# Substitutions in a nanobody against YigI

The target is the medium/long-chain acyl-CoA thioesterase YigI from Bordetella.

Target sequence: MIGPFRHLAIHATNLASVMTGFEHNPFLHSLGAVIQSWGDGKIVLSMDLRPQHLNRQGALQGGVVCALLDAACGYSGLVPQMDDSQGNAVTISLAINFIGSVTGGQVLATGTVTGRGRKIYFARAEVCTPDGRILASAQGSFKYGGPQLMASSSTENPA

Starting nanobody, numbered sequentially along the chain: QVQLVESGGGSVQAGGSLRLSCAASGRTFSIKIMAWFRQAPGKERENVAVIYLETGSTYYAESVKGRFTISRDNAKNTVYLQMNSLKPEDTAVYYCAASTDRFIPILREENYDYWGQGTQVTVSS

Predicted complex (target, then binder):
Amino acid sequence: MIGPFRHLAIHATNLASVMTGFEHNPFLHSLGAVIQSWGDGKIVLSMDLRPQHLNRQGALQGGVVCALLDAACGYSGLVPQMDDSQGNAVTISLAINFIGSVTGGQVLATGTVTGRGRKIYFARAEVCTPDGRILASAQGSFKYGGPQLMASSSTENPA
Amino acid sequence: QVQLVESGGGSVQAGGSLRLSCAASGRTFSIKIMAWFRQAPGKERENVAVIYLETGSTYYAESVKGRFTISRDNAKNTVYLQMNSLKPEDTAVYYCAASTDRFIPILREENYDYWGQGTQVTVSS
């Protein structure tokens, strides 16, 4: 009974039902990444560039771009569960192309599920400027974790 | 099936403030993004600010960052643009726009499905 009530309480804030500031993910939170929107196996993250995100040449650091691509891919497969639970995923593989650079403003990372298996899903992502200029792209594979992947394994006597 | 109505425009001296409102009606539940654009005489229409209605996350053009604030009141289906420290360069017709697709290049006017008729803002020296 409490489970449906807790789920309904999270759903009652459904316009911001996701922890948009990544309070549950200290690394993404520390970058200032936020969730802009999500639905249908897609997610959009954004990040305002800060001095600590920049390399010695004043351009957005490649490692930060990788973090955004990984997060966009990973969270794209979890967005339905974000209303019901705090599901997790582990990156198995991520291949990245660095295409362009940026020195300021905001970037957007869009992640899209491209295929689902029982324990693994596949996703692609792009990091772009708000006017649509591509800075990097990625594709990868991810392993589901957490309660929703374990629902059928929670039989009468597993404990 | 969405109508947008802007209000709050007018004349103000440089350094002053104005607050624009954009009230949405009709099938407002389908709207995912709202934005303010502006068009000065002889110039192309340009994005000023964007808000994602589901999360409240925002974007600002560099020319207004720190001076303008976009906000929402989802209960009233209304978006606001608080404009502080106004400059003569901010003189324009301001348009409210809305999109039902949250996965668009947000600065491009052609990606917005619905538009208001505009409200004039004039900033004098």

All structures here are computed, so every effect on binding is a prediction rather than a measurement.

1. Does F29S reduce the binder's predicted affinity for the target? No, it leaves it about as is. Neither phenylalanine nor serine at this CDR1 position makes a steady contact with the target, which probably explains why losing the ring matters so little. The starting sequence remains the working design.

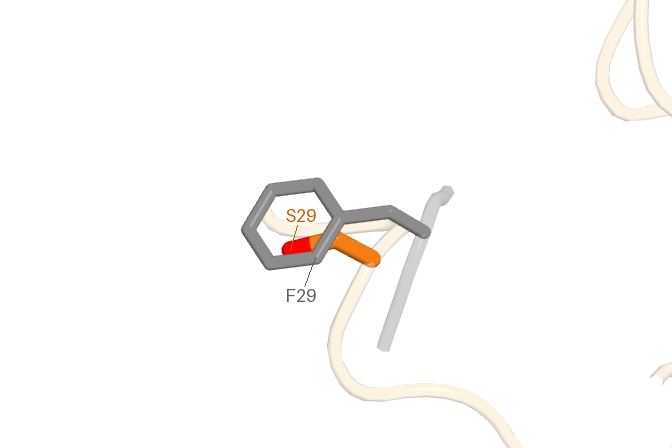
F29S, with no target residue close enough to draw; close-ups show the old side chain in gray, the new one in orange and target residues in blue. The close-ups each come from a single predicted structure, whose polar contacts are dashed; the description keeps to bonds found in a majority of the models.

2. Is the predicted effect of Y52D on affinity enhancing, neutral or detrimental? Strongly detrimental. In CDR2, Y52 rests against the target's strand residues Q36 and S37, whereas the aspartate variant has no reliable binding pose. A short, charged side chain probably cannot replace the broad surface of the ring. Y52 stays.

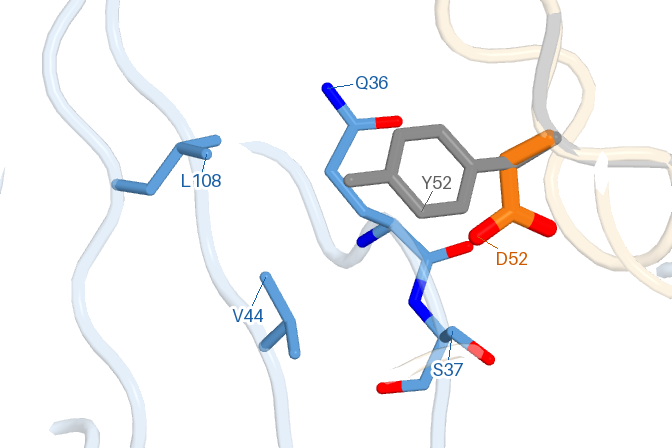
Y52D, laid onto the earlier design's pose, beside target Q36, S37, V44 and L108.

3. Is F103Y expected to hurt or help binding? It hurts. F103, in CDR3, nestles against target W38, K42 and V44, but with tyrosine the binder cannot be placed with confidence. The only addition is a hydroxyl, suggesting that this largely nonpolar patch lacks room or a partner for it. F103 is kept.

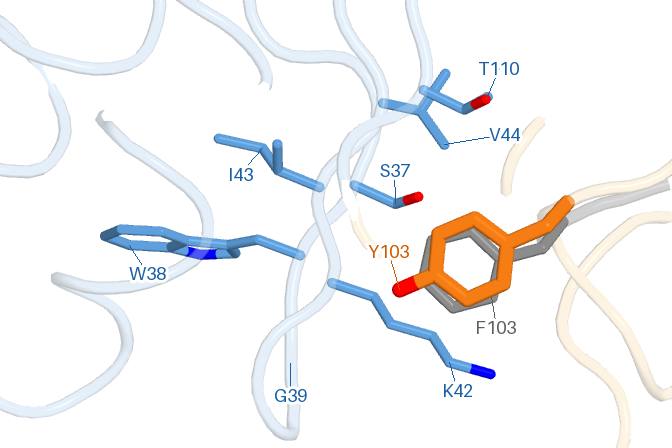
F103Y among target residues including W38, K42 and V44.

4. Is predicted binding preserved in the Y52N variant? No, it is greatly reduced. Tyrosine's packing against target Q36 and S37 again gives way to an uncertain pose, and the variant is dropped. Asparagine is neutral yet fares like aspartate, so the missing ring is a likelier cause than charge.

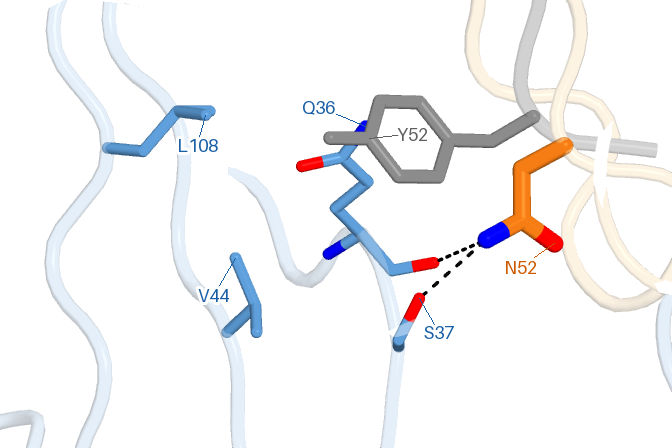
Y52N near target Q36, S37, V44 and L108.

5. How would you characterise the impact of I106P on the modelled bound state? It is stabilised. In CDR3, I106 packs against the target's loop residue P130 and forms a backbone hydrogen bond with it. Proline has no amide hydrogen to donate and only grazes P130, and the pose shifts. These contacts do not explain the gain, though proline may stiffen CDR3 in a useful shape. I106P enters the working design.

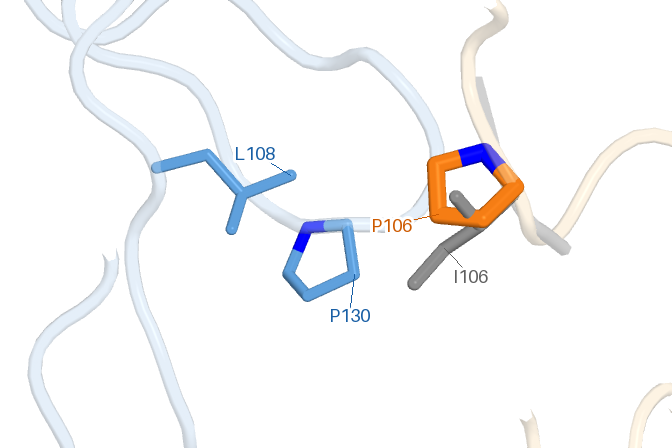
I106P beside target L108 and P130.

6. Could S57Y+F103I+L107A weaken the predicted interaction? Yes, it likely weakens it severely. In the working design, CDR2's S57 touches target Q36, F103 covers target S37, W38, K42 and V44, and CDR3's L107 lies against target P130 and D131. The variant has no dependable pose and is set aside. Losing the ring at 103 is a plausible cause, but the three substitutions cannot be separated.

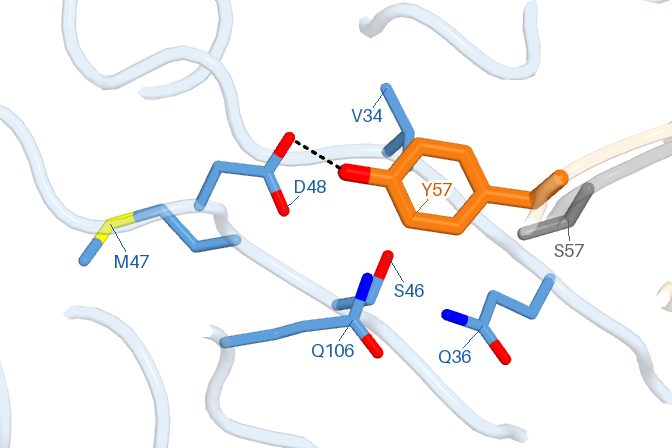
S57Y with nearby target residues including V34, Q36 and Q106.

7. Does P106R reduce the binder's predicted affinity? Yes, sharply. The binder's P106 only brushes target P130, yet arginine leaves no trustworthy pose. Since isoleucine and proline both support a modelled complex, the site may prefer a compact nonpolar residue to a long, charged one. P106 stays.

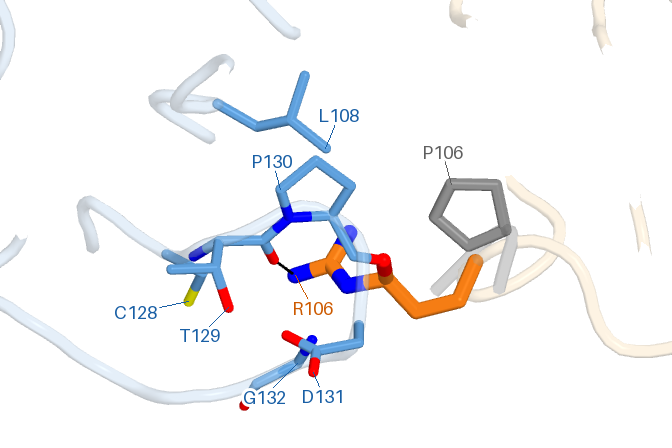
P106R near target L108 and the loop around P130 and D131.

8. How would you classify the predicted effect of Y59F on affinity? Detrimental. In CDR2, Y59 packs against target Q106 and P130, while phenylalanine keeps only Q106. Elsewhere, binder S57 gains a hydrogen bond to target Q36, binder P105 meets target G132, and binder L107 forms a backbone hydrogen bond with target P130. These gains evidently do not compensate, suggesting that the hydroxyl helps Y59 span its site. Tyrosine is retained.

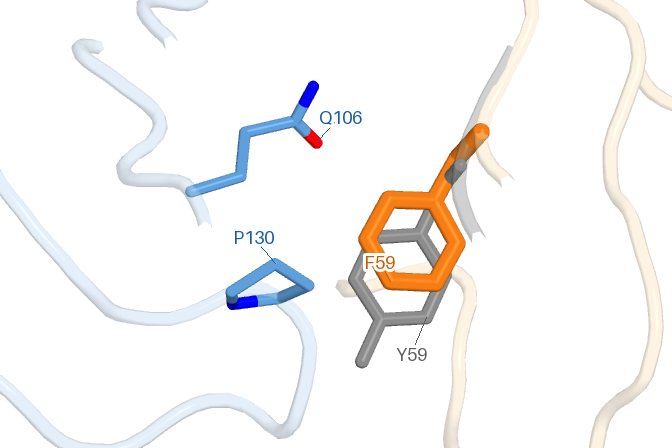
Y59F beside target Q106 and P130.

9. Should R102K hurt or help binding in the model? It helps. In the working design, R102 of CDR3 simply packs against target S37. Lysine keeps that contact, hydrogen-bonds to S37 through its own backbone and also bonds to the backbone of target W38, while binder P105 gains contact with target G132. The charge is unchanged, so the slimmer side chain may just fit this strand better. R102K joins I106P in the working design.

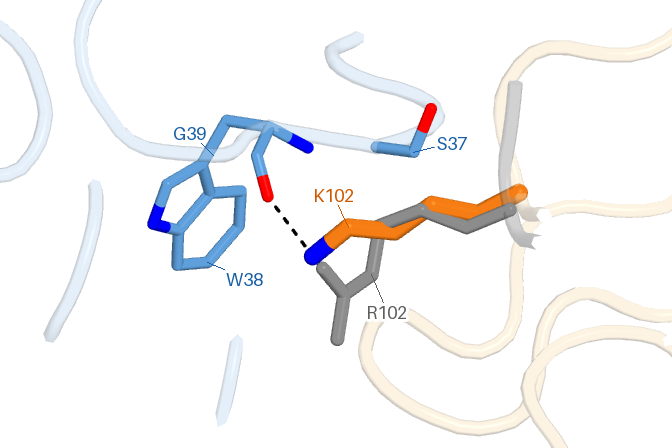
R102K alongside target S37, W38 and G39.

10. Is predicted binding preserved in the S57F+Y59N+L107K variant? No, it is reduced. F57 adds target V34 to the Q36 contact that serine made. N59 hydrogen-bonds to target Q106 but gives up tyrosine's packing against Q106 and P130. K107 keeps leucine's contacts with target P130 and D131 and adds a backbone hydrogen bond to P130, while binder T55 loses its packing against Q36. The new bonds may not repay the lost packing, though no single substitution can be blamed. None is kept.

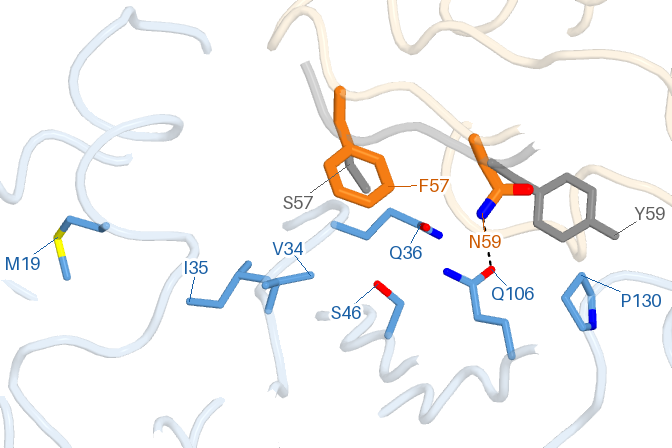
S57F and Y59N with target residues including V34, Q36, Q106 and P130.

11. What does Y52E+G56R+S57Y do to the modelled bound state? It greatly destabilises it. Before these CDR2 changes, Y52 both packs against and hydrogen-bonds to target Q36, S57 also touches Q36, and G56 has no steady contact. Afterwards, no convincing pose emerges. This fits the earlier replacements of Y52, although added bulk at 56 and 57 could contribute. The working design is unchanged.

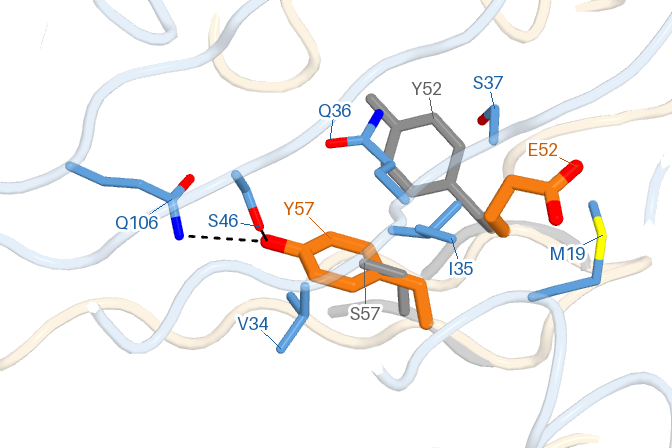
S57Y and Y52E near target residues including V34, Q36 and S37.

12. Could K102R+P106I+L107D weaken the predicted interaction? Yes, it likely weakens it a great deal. In the working design, K102 bonds to target S37 and W38, P106 now rests against target L108 and P130, and L107 contacts target P130 and D131. The variant cannot be placed reliably and is discarded. It amounts to the starting sequence plus L107D, and the start does have a defined pose, so the aspartate is implicated, perhaps through repulsion from target D131.

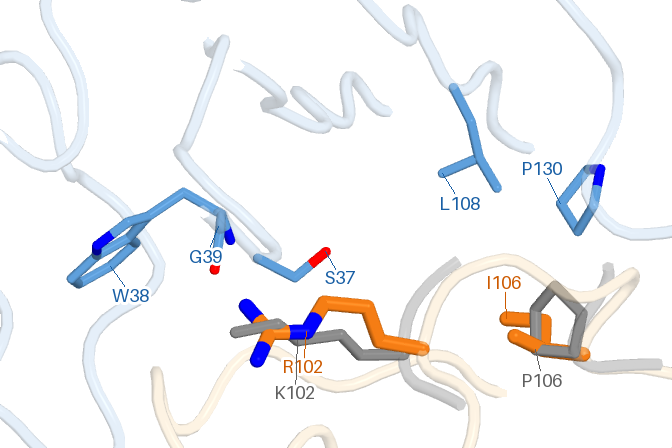
K102R and P106I, laid onto the earlier design's pose, with target residues including S37, W38, L108 and P130.

13. Does S57M+Y59L+R108K reduce the binder's predicted affinity? Yes, by a wide margin. M57 reaches target V34 as well as serine's partner Q36, but L59 scarcely meets target Q106 and P130, where tyrosine packed. In CDR3, R108 hydrogen-bonds to the backbone of target D131, whereas K108 only skims that residue. Loosening both contacts could explain the drop, although the individual effects are unknown. Nothing is carried forward.

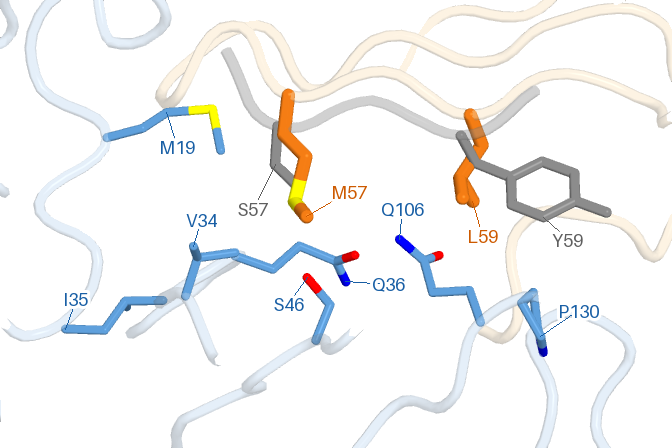
S57M and Y59L with target residues including V34, Q36, Q106 and P130.

14. Is S57D predicted to be enhancing, neutral or detrimental for affinity? Detrimental. Serine's packing against target Q36 becomes a hydrogen bond from aspartate, and the pose shifts. The bond may not cover the cost of drawing a charged group out of water or of repositioning the binder. The working design keeps S57.

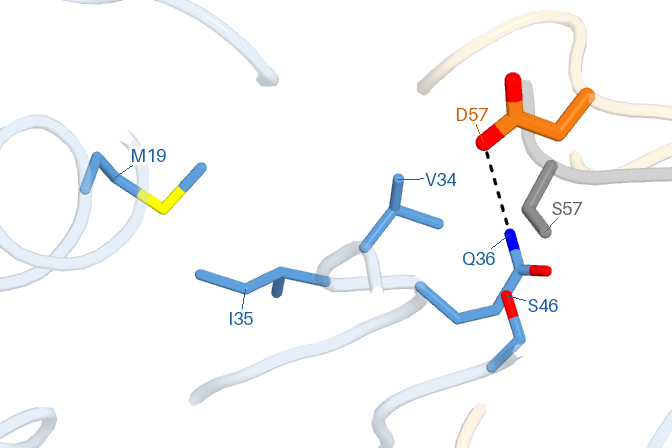
S57D near target residues including V34, I35 and Q36.

15. Is L107E expected to hurt or help binding? It hurts considerably. Leucine lies against target P130 and D131, while the glutamate variant has no credible pose and is rejected. Together with L107D, this suggests that negative charge is poorly tolerated beside D131; the variant carrying lysine here at least retains its contacts with that loop.

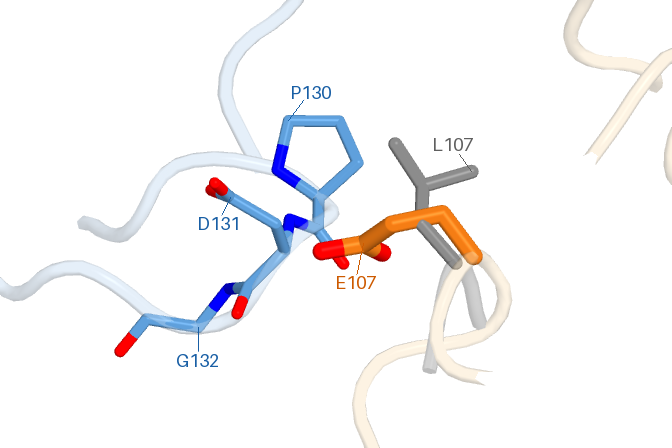
L107E, laid onto the earlier design's pose, beside target P130, D131 and G132.

16. Is predicted binding preserved in the S57G+L107A+E109L variant? Preserved and improved. G57 has only a glancing contact with target Q36, where serine packed. A107 keeps leucine's contacts with target P130 and D131 and adds a backbone hydrogen bond to P130. Position 109 of CDR3 has no steady contact before or after. The pose shifts: binder T55 gains a hydrogen bond to Q36 as Y52 loses its own, and binder R108 gains contact with target G132. Smaller side chains may let both loops settle better, but the credit cannot be divided, particularly as L107A also appears in the much poorer variant 6. All three substitutions are kept.

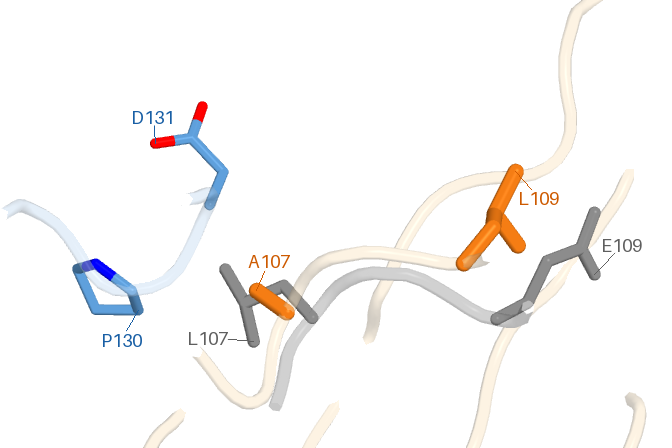
L107A and E109L with target P130 and D131.

The best design overall is the starting nanobody with S57G+R102K+I106P+L107A+E109L. It is predicted to bind far better than the start, and its interface is modelled with confidence.

Final sequence: QVQLVESGGGSVQAGGSLRLSCAASGRTFSIKIMAWFRQAPGKERENVAVIYLETGGTYYAESVKGRFTISRDNAKNTVYLQMNSLKPEDTAVYYCAASTDKFIPPARLENYDYWGQGTQVTVSS

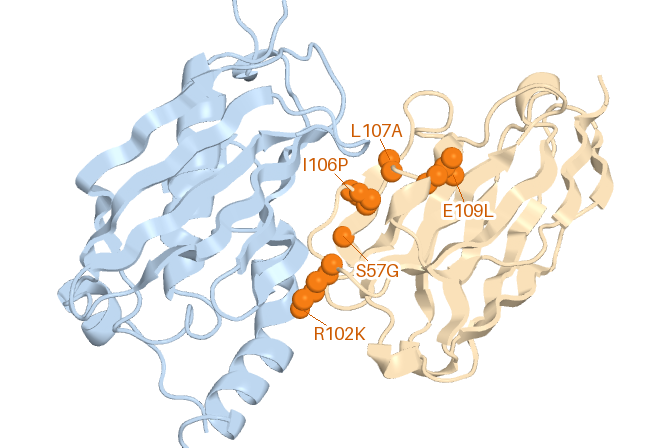
The final complex, with the target in pale blue, the binder in pale orange and the side chains that differ from the start as orange spheres.

Against the target's strands, the predictions favor aromatic side chains at three binder positions: tyrosine at 52 against Q36, tyrosine at 59 spanning Q106 and the loop residue P130, and phenylalanine at 103 over S37, W38 and K42 to V44. Hydrogen bonds complete this surface, from binder T55 to target Q36, from the backbone of binder T58 to target Q106, and from binder position 102, where lysine is preferred to arginine, to target S37 and W38.

At the target's P130 to G132 loop, the predictions favor binder prolines at 105 and 106, an uncharged residue at 107 whose backbone can bond to P130, and arginine at 108. Glycine at 57, alanine at 107 and leucine at 109 are supported only as a set. The changes to avoid, on these predictions, are replacing the ring at 52 with a polar or acidic side chain, removing the hydroxyl at 59, adding one at 103, and placing arginine at 106 or an acidic residue at 57 or 107. Bulky residues at 57 also look unpromising, although they appear only alongside other substitutions.